The target was a bacterial protein annotated as a type II toxin-antitoxin system toxin of the RelE/ParE family, from the Bacteroidota/Chlorobiota group. Its binding site combined hydrophobic side chains with charged ones, spread over strands, helices and loops.

The target sequence was: MKHVGVDQYWQRHDRLSPAIRKLVEHNFSVIKEYPNHPLLRLKKIDGIWSMRIGSRHRALAIEDGDTIIWFWIGTYRQYLKFIH

The starting binder, a nanobody, was: QVQLVESGGGVVQTGDSLMLSCTVSGHISSIKNVGWFRQTPRKQREFVAAISWSGDGTIYGNSVKGRFTVSRDNAKNMVYLRMNSLKPEDTAVYFCAVILFRTSLLRNPDAYIYWGQGTQVTVSS

In silico complex, binder last:
């Protein structure tokens, strides 16, 4: 399972605080070893994966073949507005 | 990965027509929708129009309905935005973008995975 981030994901990621970026780095290291780790809170709804980043952030991805494409990251409040 | 290149922008006068093109390349088999957005320096990106990559679905933003038409040519991997009755308020950088999954969020720029670099449209009074 290959993970890639698109440009808009990295633009949003790079505006996050250093603390949240460190949590992101940690979660991706966990996904590599333990893809179903409960604290990641991975969910797939309507073709979109959601991963929890700490208590207040979410990252979103889609599957394309054997690749996971991360296209969005933001606060939980922003995520709720995204899904309506 | 999908690459998008917009073309056809320029400087025109109020009342003129202009056609923008979006050339799509790369892993196009995953594309579900192509959307057009526009950006001015003072505002967030505004939804302009979207078209399904297959089938016949089109939708338009309220400010452009009746004046703009989106269409596609899948043989050439192109999407077009025909803009009629242009106004100074239409001045913006226009972007095309793609959604790669089934969704109703066609008006939400956050649903769009890959974006073009944009093309400037300037409408003089």
């Amino acid at each position: 399972m290959k993970h890639v981030g698109v440009d808009q994901y990295w633009q949003r990621h790079d505006r996050l605080s250093p603390a949240i970026r460190k949590l992101v780095e940690h979660n991706f290291s966990v996904i590599k070893e333990y893809p179903n780790h409960p604290l990641l809170r991975l969910k797939k709804i309507d073709g979109i994966w959601s991963m929890r980043i700490g208590s207040r952030h979410r990252a979103l991805a889609i599957e394309d073949g054997d690749t996971i494409i991360w296209f969005w990251i933001g606060t939980y409040r922003q995520y709720l507005k995204f899904i309506h | 990965q999908v690459q998008l290149v917009e073309s056809g922008g320029g400087v025109v006068q109020t009342g003129d027509s202009l056609m923008l093109s979006c050339t799509v390349s790369g892993h196009i088999s995953s594309i579900k929708n192509v959307g057009w957005f526009r950006q001015t320096p003072r505002k967030q990106r505004e939804f302009v129009a979207a078209i399904s990559w297959s089938g016949d679905g089109t939708i338009y933003g309220n400010s452009v309905k009746g004046r703009f038409t989106v269409s596609r040519d899948n043989a050439k991997n192109m999407v077009y935005l025909r803009m009629n009755s242009l106004k100074p308020e239409d001045t913006a950088v226009y972007f095309c973008a793609v959604i790669l999954f089934r969704t109703s969020l066609l008006r939400n720029p956050d649903a769009y995975i890959y974006w073009g670099q944009g093309t400037q449209v300037t409408v003089s009074s």

Residues were numbered sequentially along each chain, with no antibody scheme. All structures and outcomes were computed by a prediction model, and none was measured.

At the start, the binder's CDR1 hydrogen-bonded to target Asp64 through His27 and Ser30, and CDR3 supplied the rest. Its Leu100 and Phe101 met a strand surface made of target Ile48, Ile62 and Phe71, while residues from Leu105 to Tyr114 reached target Val6, Gln8, Arg12, Phe71, Trp72 and Phe82. Each design was compared with the best so far, which I will call the parent sequence.

Applied to this binder, S30Q with Y114L was predicted to be very detrimental to binding. Binder Ser30 had hydrogen-bonded to target Asp64, and binder Tyr114 had rested against target Val6. With a longer amide at one position and no ring at the other, the model could not place the binder reliably, and neither substitution could be singled out.

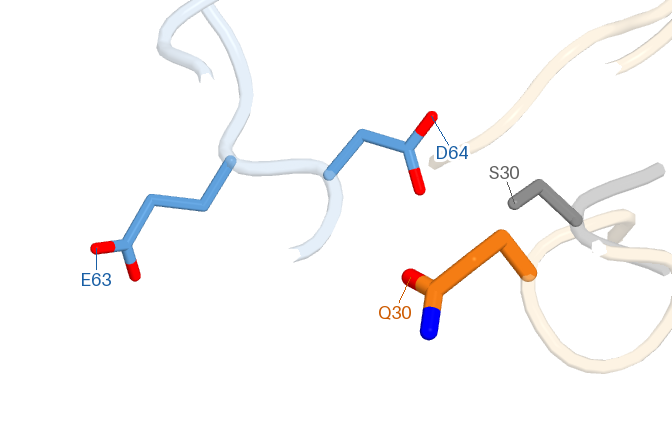
S30Q is shown near target Glu63 and Asp64, with the old side chain gray, the new one orange and target residues blue. Only one of the repeated predictions is pictured each time, with dashes for its possible hydrogen bonds; the text counts only contacts that most of the models share.

With I113Y, binding was expected to fall far below that of the parent sequence. Binder Ile113 had lain against target Phe71 while its backbone hydrogen-bonded to target Gln8. The variant had no dependable bound structure, so I can only suggest that tyrosine was too bulky for a spot where the backbone also approached the target.

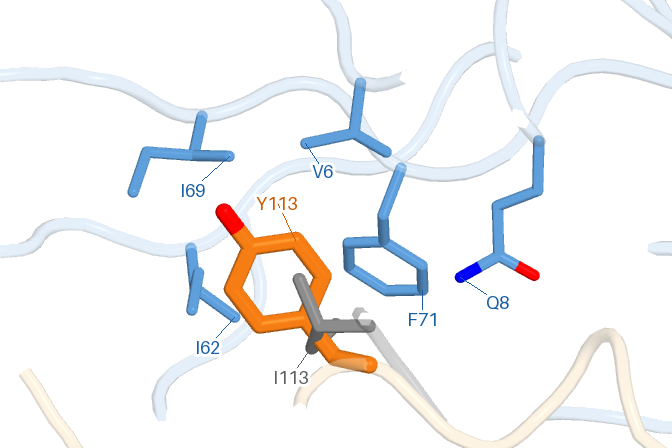
I113Y is shown with target Val6, Gln8, Ile62, Ile69 and Phe71.

Predicted binding by the D110V variant trailed that of the parent sequence. Binder Asp110 had formed a salt bridge with target Arg12 and a hydrogen bond with target Trp72, besides lying against Trp72 and Phe82. Valine kept the aromatic contacts but could make neither polar interaction, which probably accounted for the loss.

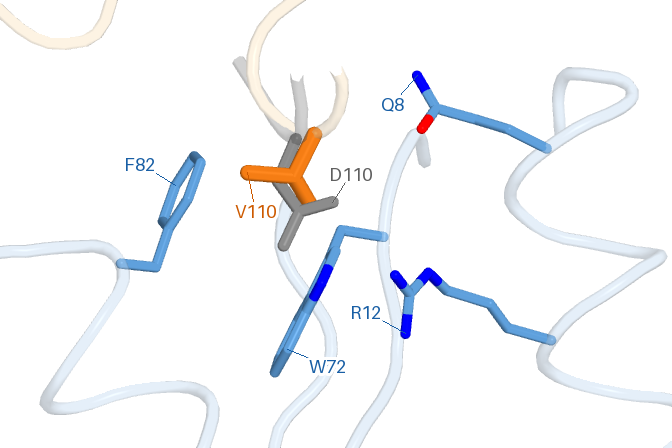
D110V is shown with target Gln8, Arg12, Trp72 and Phe82.

The binder with Y114V came out as a much weaker predicted hit. Where binder Tyr114 had met target Val6, valine offered only a short branched side chain, and the binding mode became uncertain. Since this substitution stood alone, it suggested that the tyrosine mattered more than its modest contact implied.

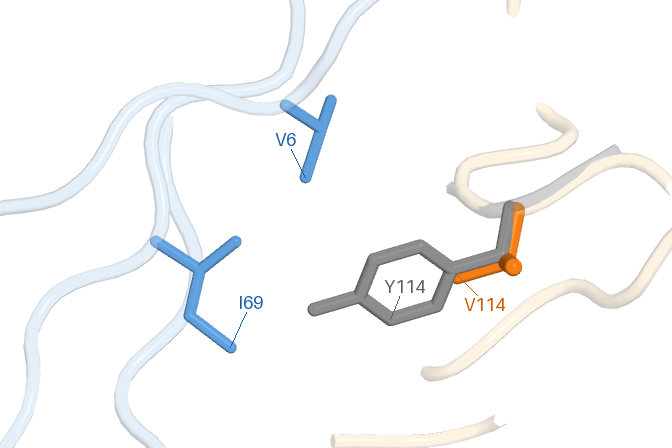
Y114V is shown with target Val6 and Ile69.

Together, F101Y and A111M were predicted to be detrimental to binding. Binder Tyr101 still met target Ile48, Ile62 and Phe71, and binder Met111 touched target Phe82 as alanine had. The larger side chains found no new partners, and binder Asp110 lost its hydrogen bond to target Trp72. Either substitution might have disturbed it.

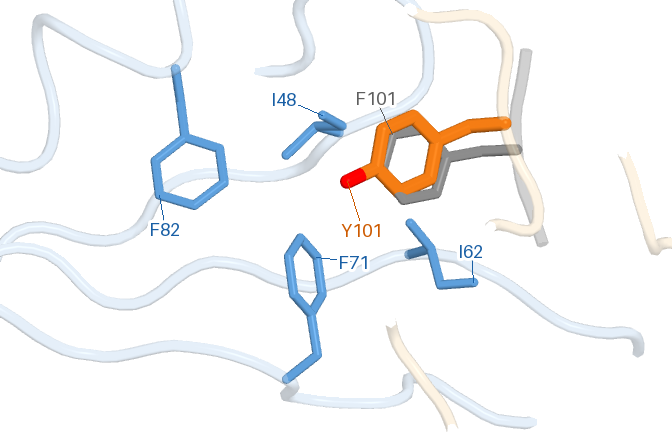
F101Y is shown with target Ile48, Ile62, Phe71 and Phe82.

Once D110W and A111V were introduced, binding was expected to decrease. Binder Trp110 lay against target Arg12, Trp72 and Phe82, but without aspartate's salt bridge or hydrogen bond. Binder Val111 remained on target Phe82, while binder Phe101 lost touch with target Phe71. A large ring seemed a poor exchange for the charge, although valine may have contributed.

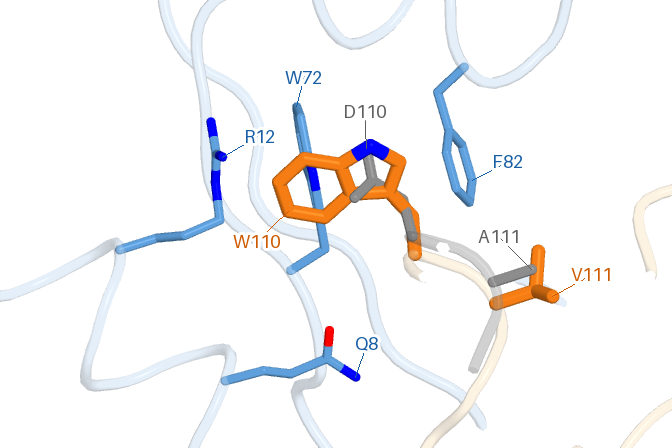
D110W and A111V are shown with target Gln8, Arg12, Trp72 and Phe82.

Modelled binding by the L100Y variant fell short of the parent sequence. Tyrosine kept the contact that binder Leu100 had with target Ile62 and extended to target Asp64, yet binder Asp110 lost its hydrogen bond to target Trp72. The rigid ring may have shifted the loop at a cost further along.

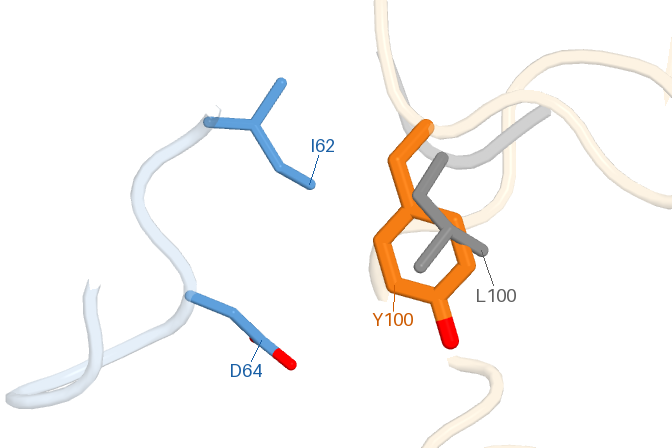
L100Y is shown with target Ile62 and Asp64.

The design with F101W and Y112V was a weaker predicted hit. Binder Trp101 hydrogen-bonded to the backbone of target Asp46 and lay against Asp46 and Gly47, leaving the Ile48, Ile62 and Phe71 surface that phenylalanine had covered. Binder Val112 lacked the backbone hydrogen bond from Tyr112 to target Gln8 and made no lasting contact.

Elsewhere, binder Ser30 and Asp110 lost their hydrogen bonds, and Leu105 left target Phe82. The interface appeared to have loosened broadly, for reasons that could not be assigned to one substitution.

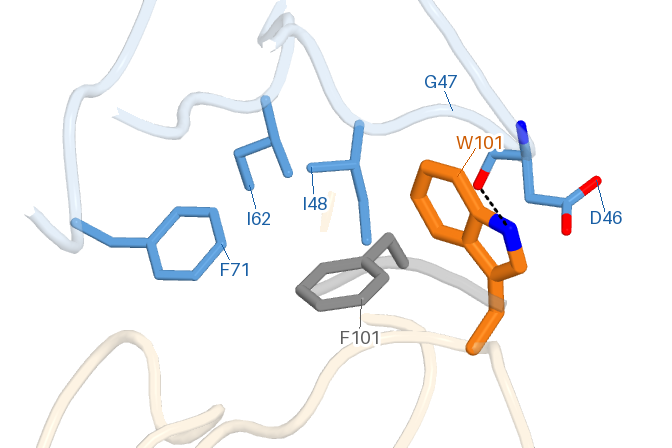
F101W is shown with target Asp46, Gly47, Ile48, Ile62 and Phe71.

Combining D110E and Y114N was predicted to be highly detrimental, and no trustworthy complex emerged. Glutamate kept the charge that binder Asp110 had presented to target Arg12, on a longer arm, while asparagine removed the ring beside target Val6. Replacing binder Tyr114 had already been damaging alone, so this said little about glutamate itself.

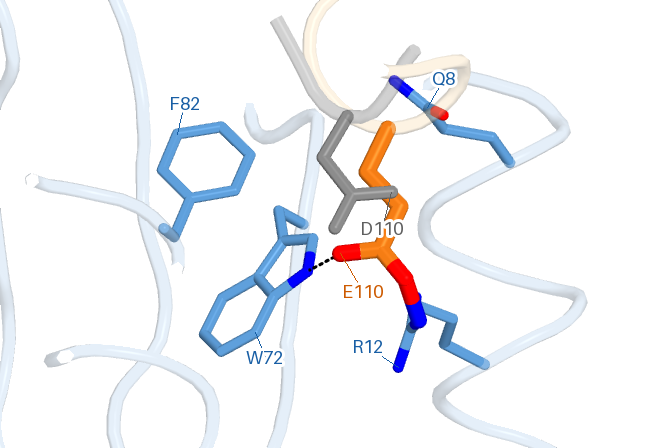
D110E is shown with target Gln8, Arg12, Trp72 and Phe82.

For N108M with D110Y, binding was expected to drop below that of the parent sequence. Binder Asn108 had only grazed target Phe82, and methionine found no consistent partner. Binder Tyr110 stayed against target Trp72 and Phe82 but gave up the salt bridge and hydrogen bond, making it the likelier cause, given what D110V had done.

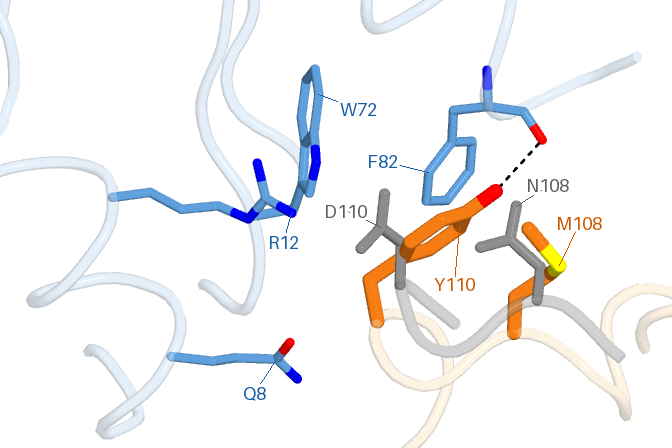
N108M and D110Y are shown with target Gln8, Arg12, Trp72 and Phe82.

Predicted binding by the N108L variant surpassed that of the parent sequence. Where binder Asn108 had brushed target Phe82, leucine settled against the ring. A branched hydrocarbon plausibly suited that aromatic surface better than a polar amide did. This design became the parent sequence.

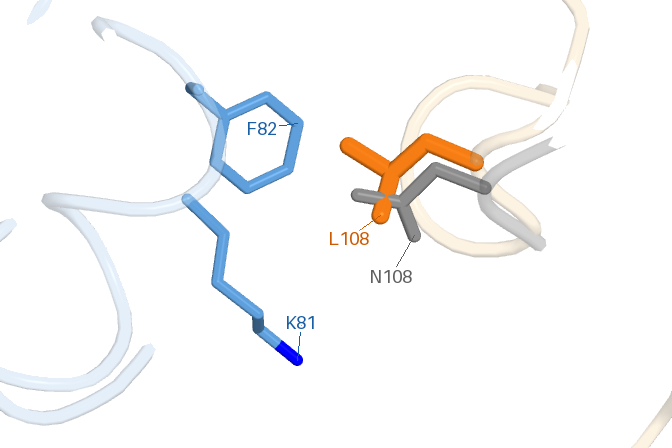
N108L is shown with target Lys81 and Phe82.

The binder with L100M and R102S was a stronger predicted hit. Binder Leu100 had sat against target Ile62, whereas methionine only skimmed Ile62 and Asp64. Binder residue 102 scarcely reached target Asp46 as either arginine or serine. These contacts did not explain the gain. Both substitutions were carried into the new parent sequence.

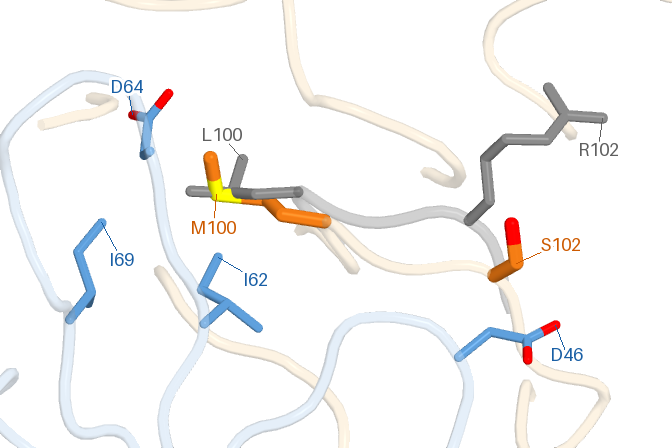
L100M and R102S are shown with target Asp46, Ile62, Asp64 and Ile69.

Applied to that parent sequence, F101W with Y112W was predicted to be beneficial. Binder Trp101 retained phenylalanine's contacts with target Ile48, Ile62 and Phe71, added Gly47, and hydrogen-bonded to the backbone of Asp46. An indole could serve both needs, with a broad hydrophobic face and an NH donor. Binder Trp112 lost tyrosine's backbone hydrogen bond to target Gln8 and had no persistent contact.

Earlier, Trp101 had left the hydrophobic surface, but both its companion substitution and the parent sequence differed then. Its fit apparently depended on the surrounding loop, and it could not take sole credit here. Both tryptophans were carried forward.

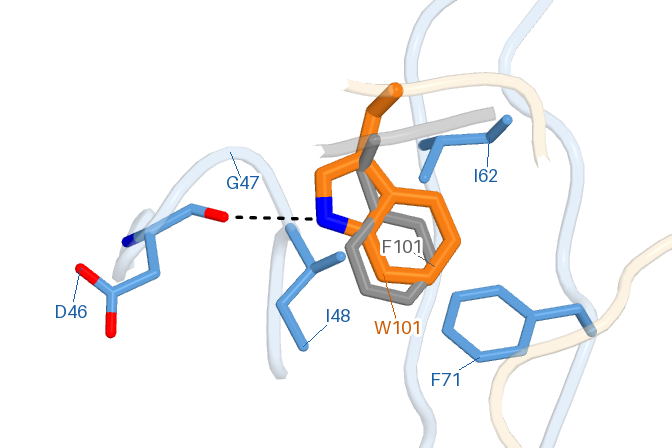
F101W is shown with target Asp46, Gly47, Ile48, Ile62 and Phe71.

With D110T, binding was expected to decrease sharply. In this parent sequence, binder Asp110 formed salt bridges with both Arg12 and Lys81 of the target and still hydrogen-bonded to Trp72. Threonine kept only the contact with target Phe82. Binder Trp101 also lost target Gly47, Leu105 lost Phe82, and Ile113 lost Ile62. A neutral hydroxyl apparently could not replace a carboxylate that helped seat the whole loop.

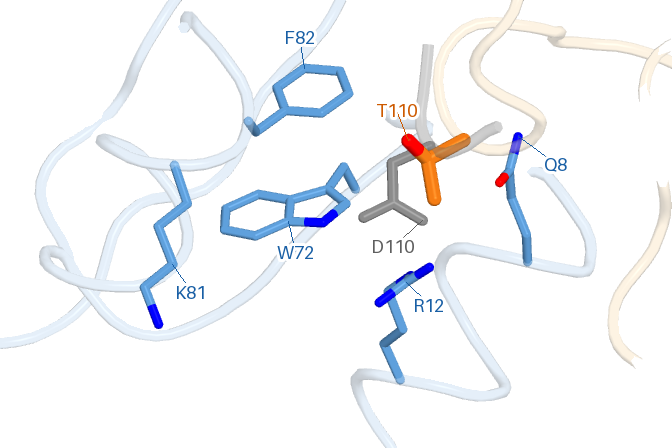
D110T is shown with target Gln8, Arg12, Trp72, Lys81 and Phe82.

Modelled binding by the variant with L105A and D110Y lagged far behind the parent sequence. Alanine shortened binder Leu105, which had leaned on target Phe82, and tyrosine removed the charge facing target Arg12 and Lys81. The model found no convincing placement, perhaps because neighboring supports had been removed together.

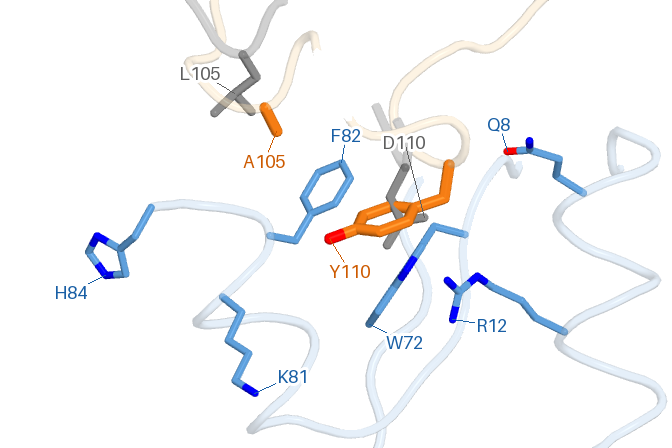
L105A and D110Y are shown with target Gln8, Arg12, Trp72, Lys81, Phe82 and His84.

The design with S30T and D110T was a far weaker predicted hit, with no reliable bound arrangement. Threonine added a methyl group where binder Ser30 had hydrogen-bonded to target Asp64, and again removed the charge at binder position 110. D110T alone had caused a large drop, so the share due to S30T remained unclear.

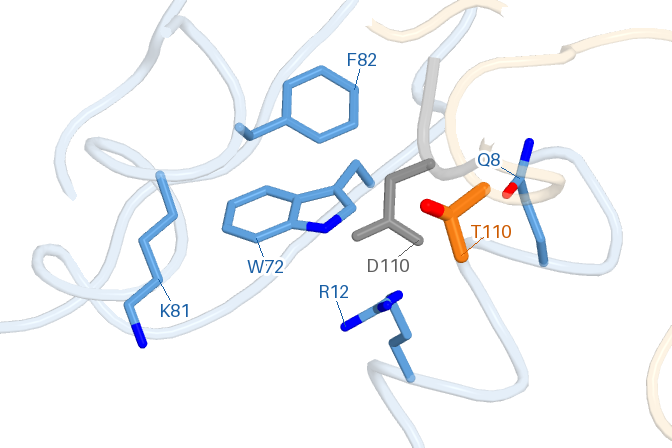
D110T is shown with target Gln8, Arg12, Trp72, Lys81 and Phe82.

L108S was predicted to be detrimental to binding. Binder Leu108 had rested against target Lys81 and Phe82, and serine held neither. Binder Trp101 gained Phe82 but lost Gly47, Asp110 lost its hydrogen bond to Trp72, and Ile113 lost Ile62. The leucine therefore seemed to steady the loop as well as cover the target.

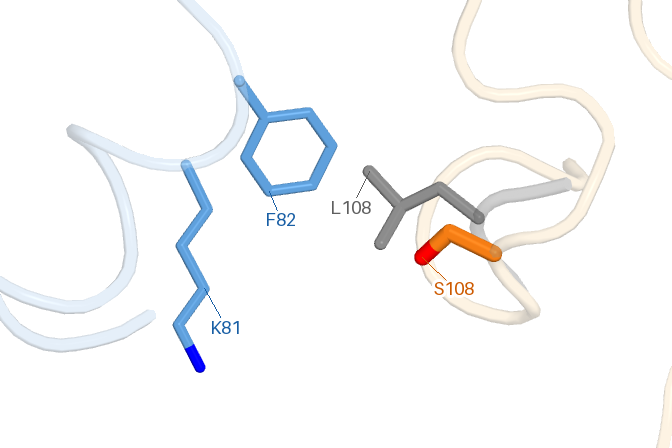
L108S is shown with target Lys81 and Phe82.

The best design overall carried L100M, F101W, R102S, N108L and Y112W. It was predicted to bind far better than the starting binder, with a confidently modelled interface.

Its sequence was: QVQLVESGGGVVQTGDSLMLSCTVSGHISSIKNVGWFRQTPRKQREFVAAISWSGDGTIYGNSVKGRFTVSRDNAKNMVYLRMNSLKPEDTAVYFCAVIMWSTSLLRLPDAWIYWGQGTQVTVSS

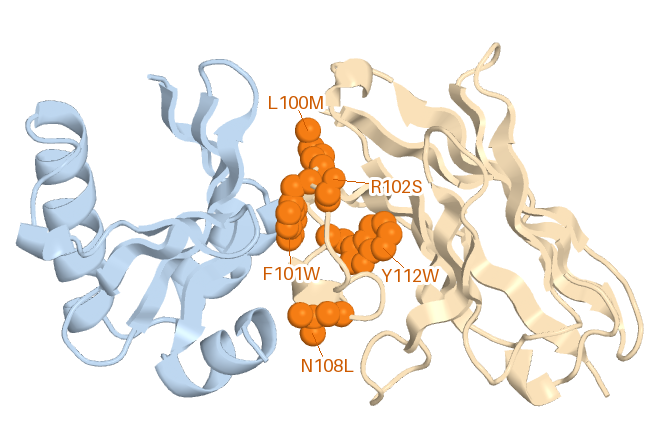
The final complex is shown with the target pale blue, the binder pale orange and the side chains that differ from the start as orange spheres.

So what did this target want? The predictions favored aspartate at binder position 110, facing target Arg12, Lys81 and Trp72, with leucines at 105 and 108 against target Phe82. Of those leucines, only the one at 108 was tested alone. They favored an aromatic residue at 101 over target Ile48, Ile62 and Phe71, and in the best loop this was a tryptophan that also reached the backbone of Asp46.

The favored design also kept binder Ile113 against target Ile62 and Phe71, Tyr114 against Val6, and Met100 beside Ile62. Binder His27 and Ser30 held target Asp64, though neither was tested alone, and Ser102 and Trp112 had no clear interface role. The predictions argued against a neutral residue at binder position 110, a small polar one at 108, tyrosine at 100 or 113, and smaller replacements for Tyr114.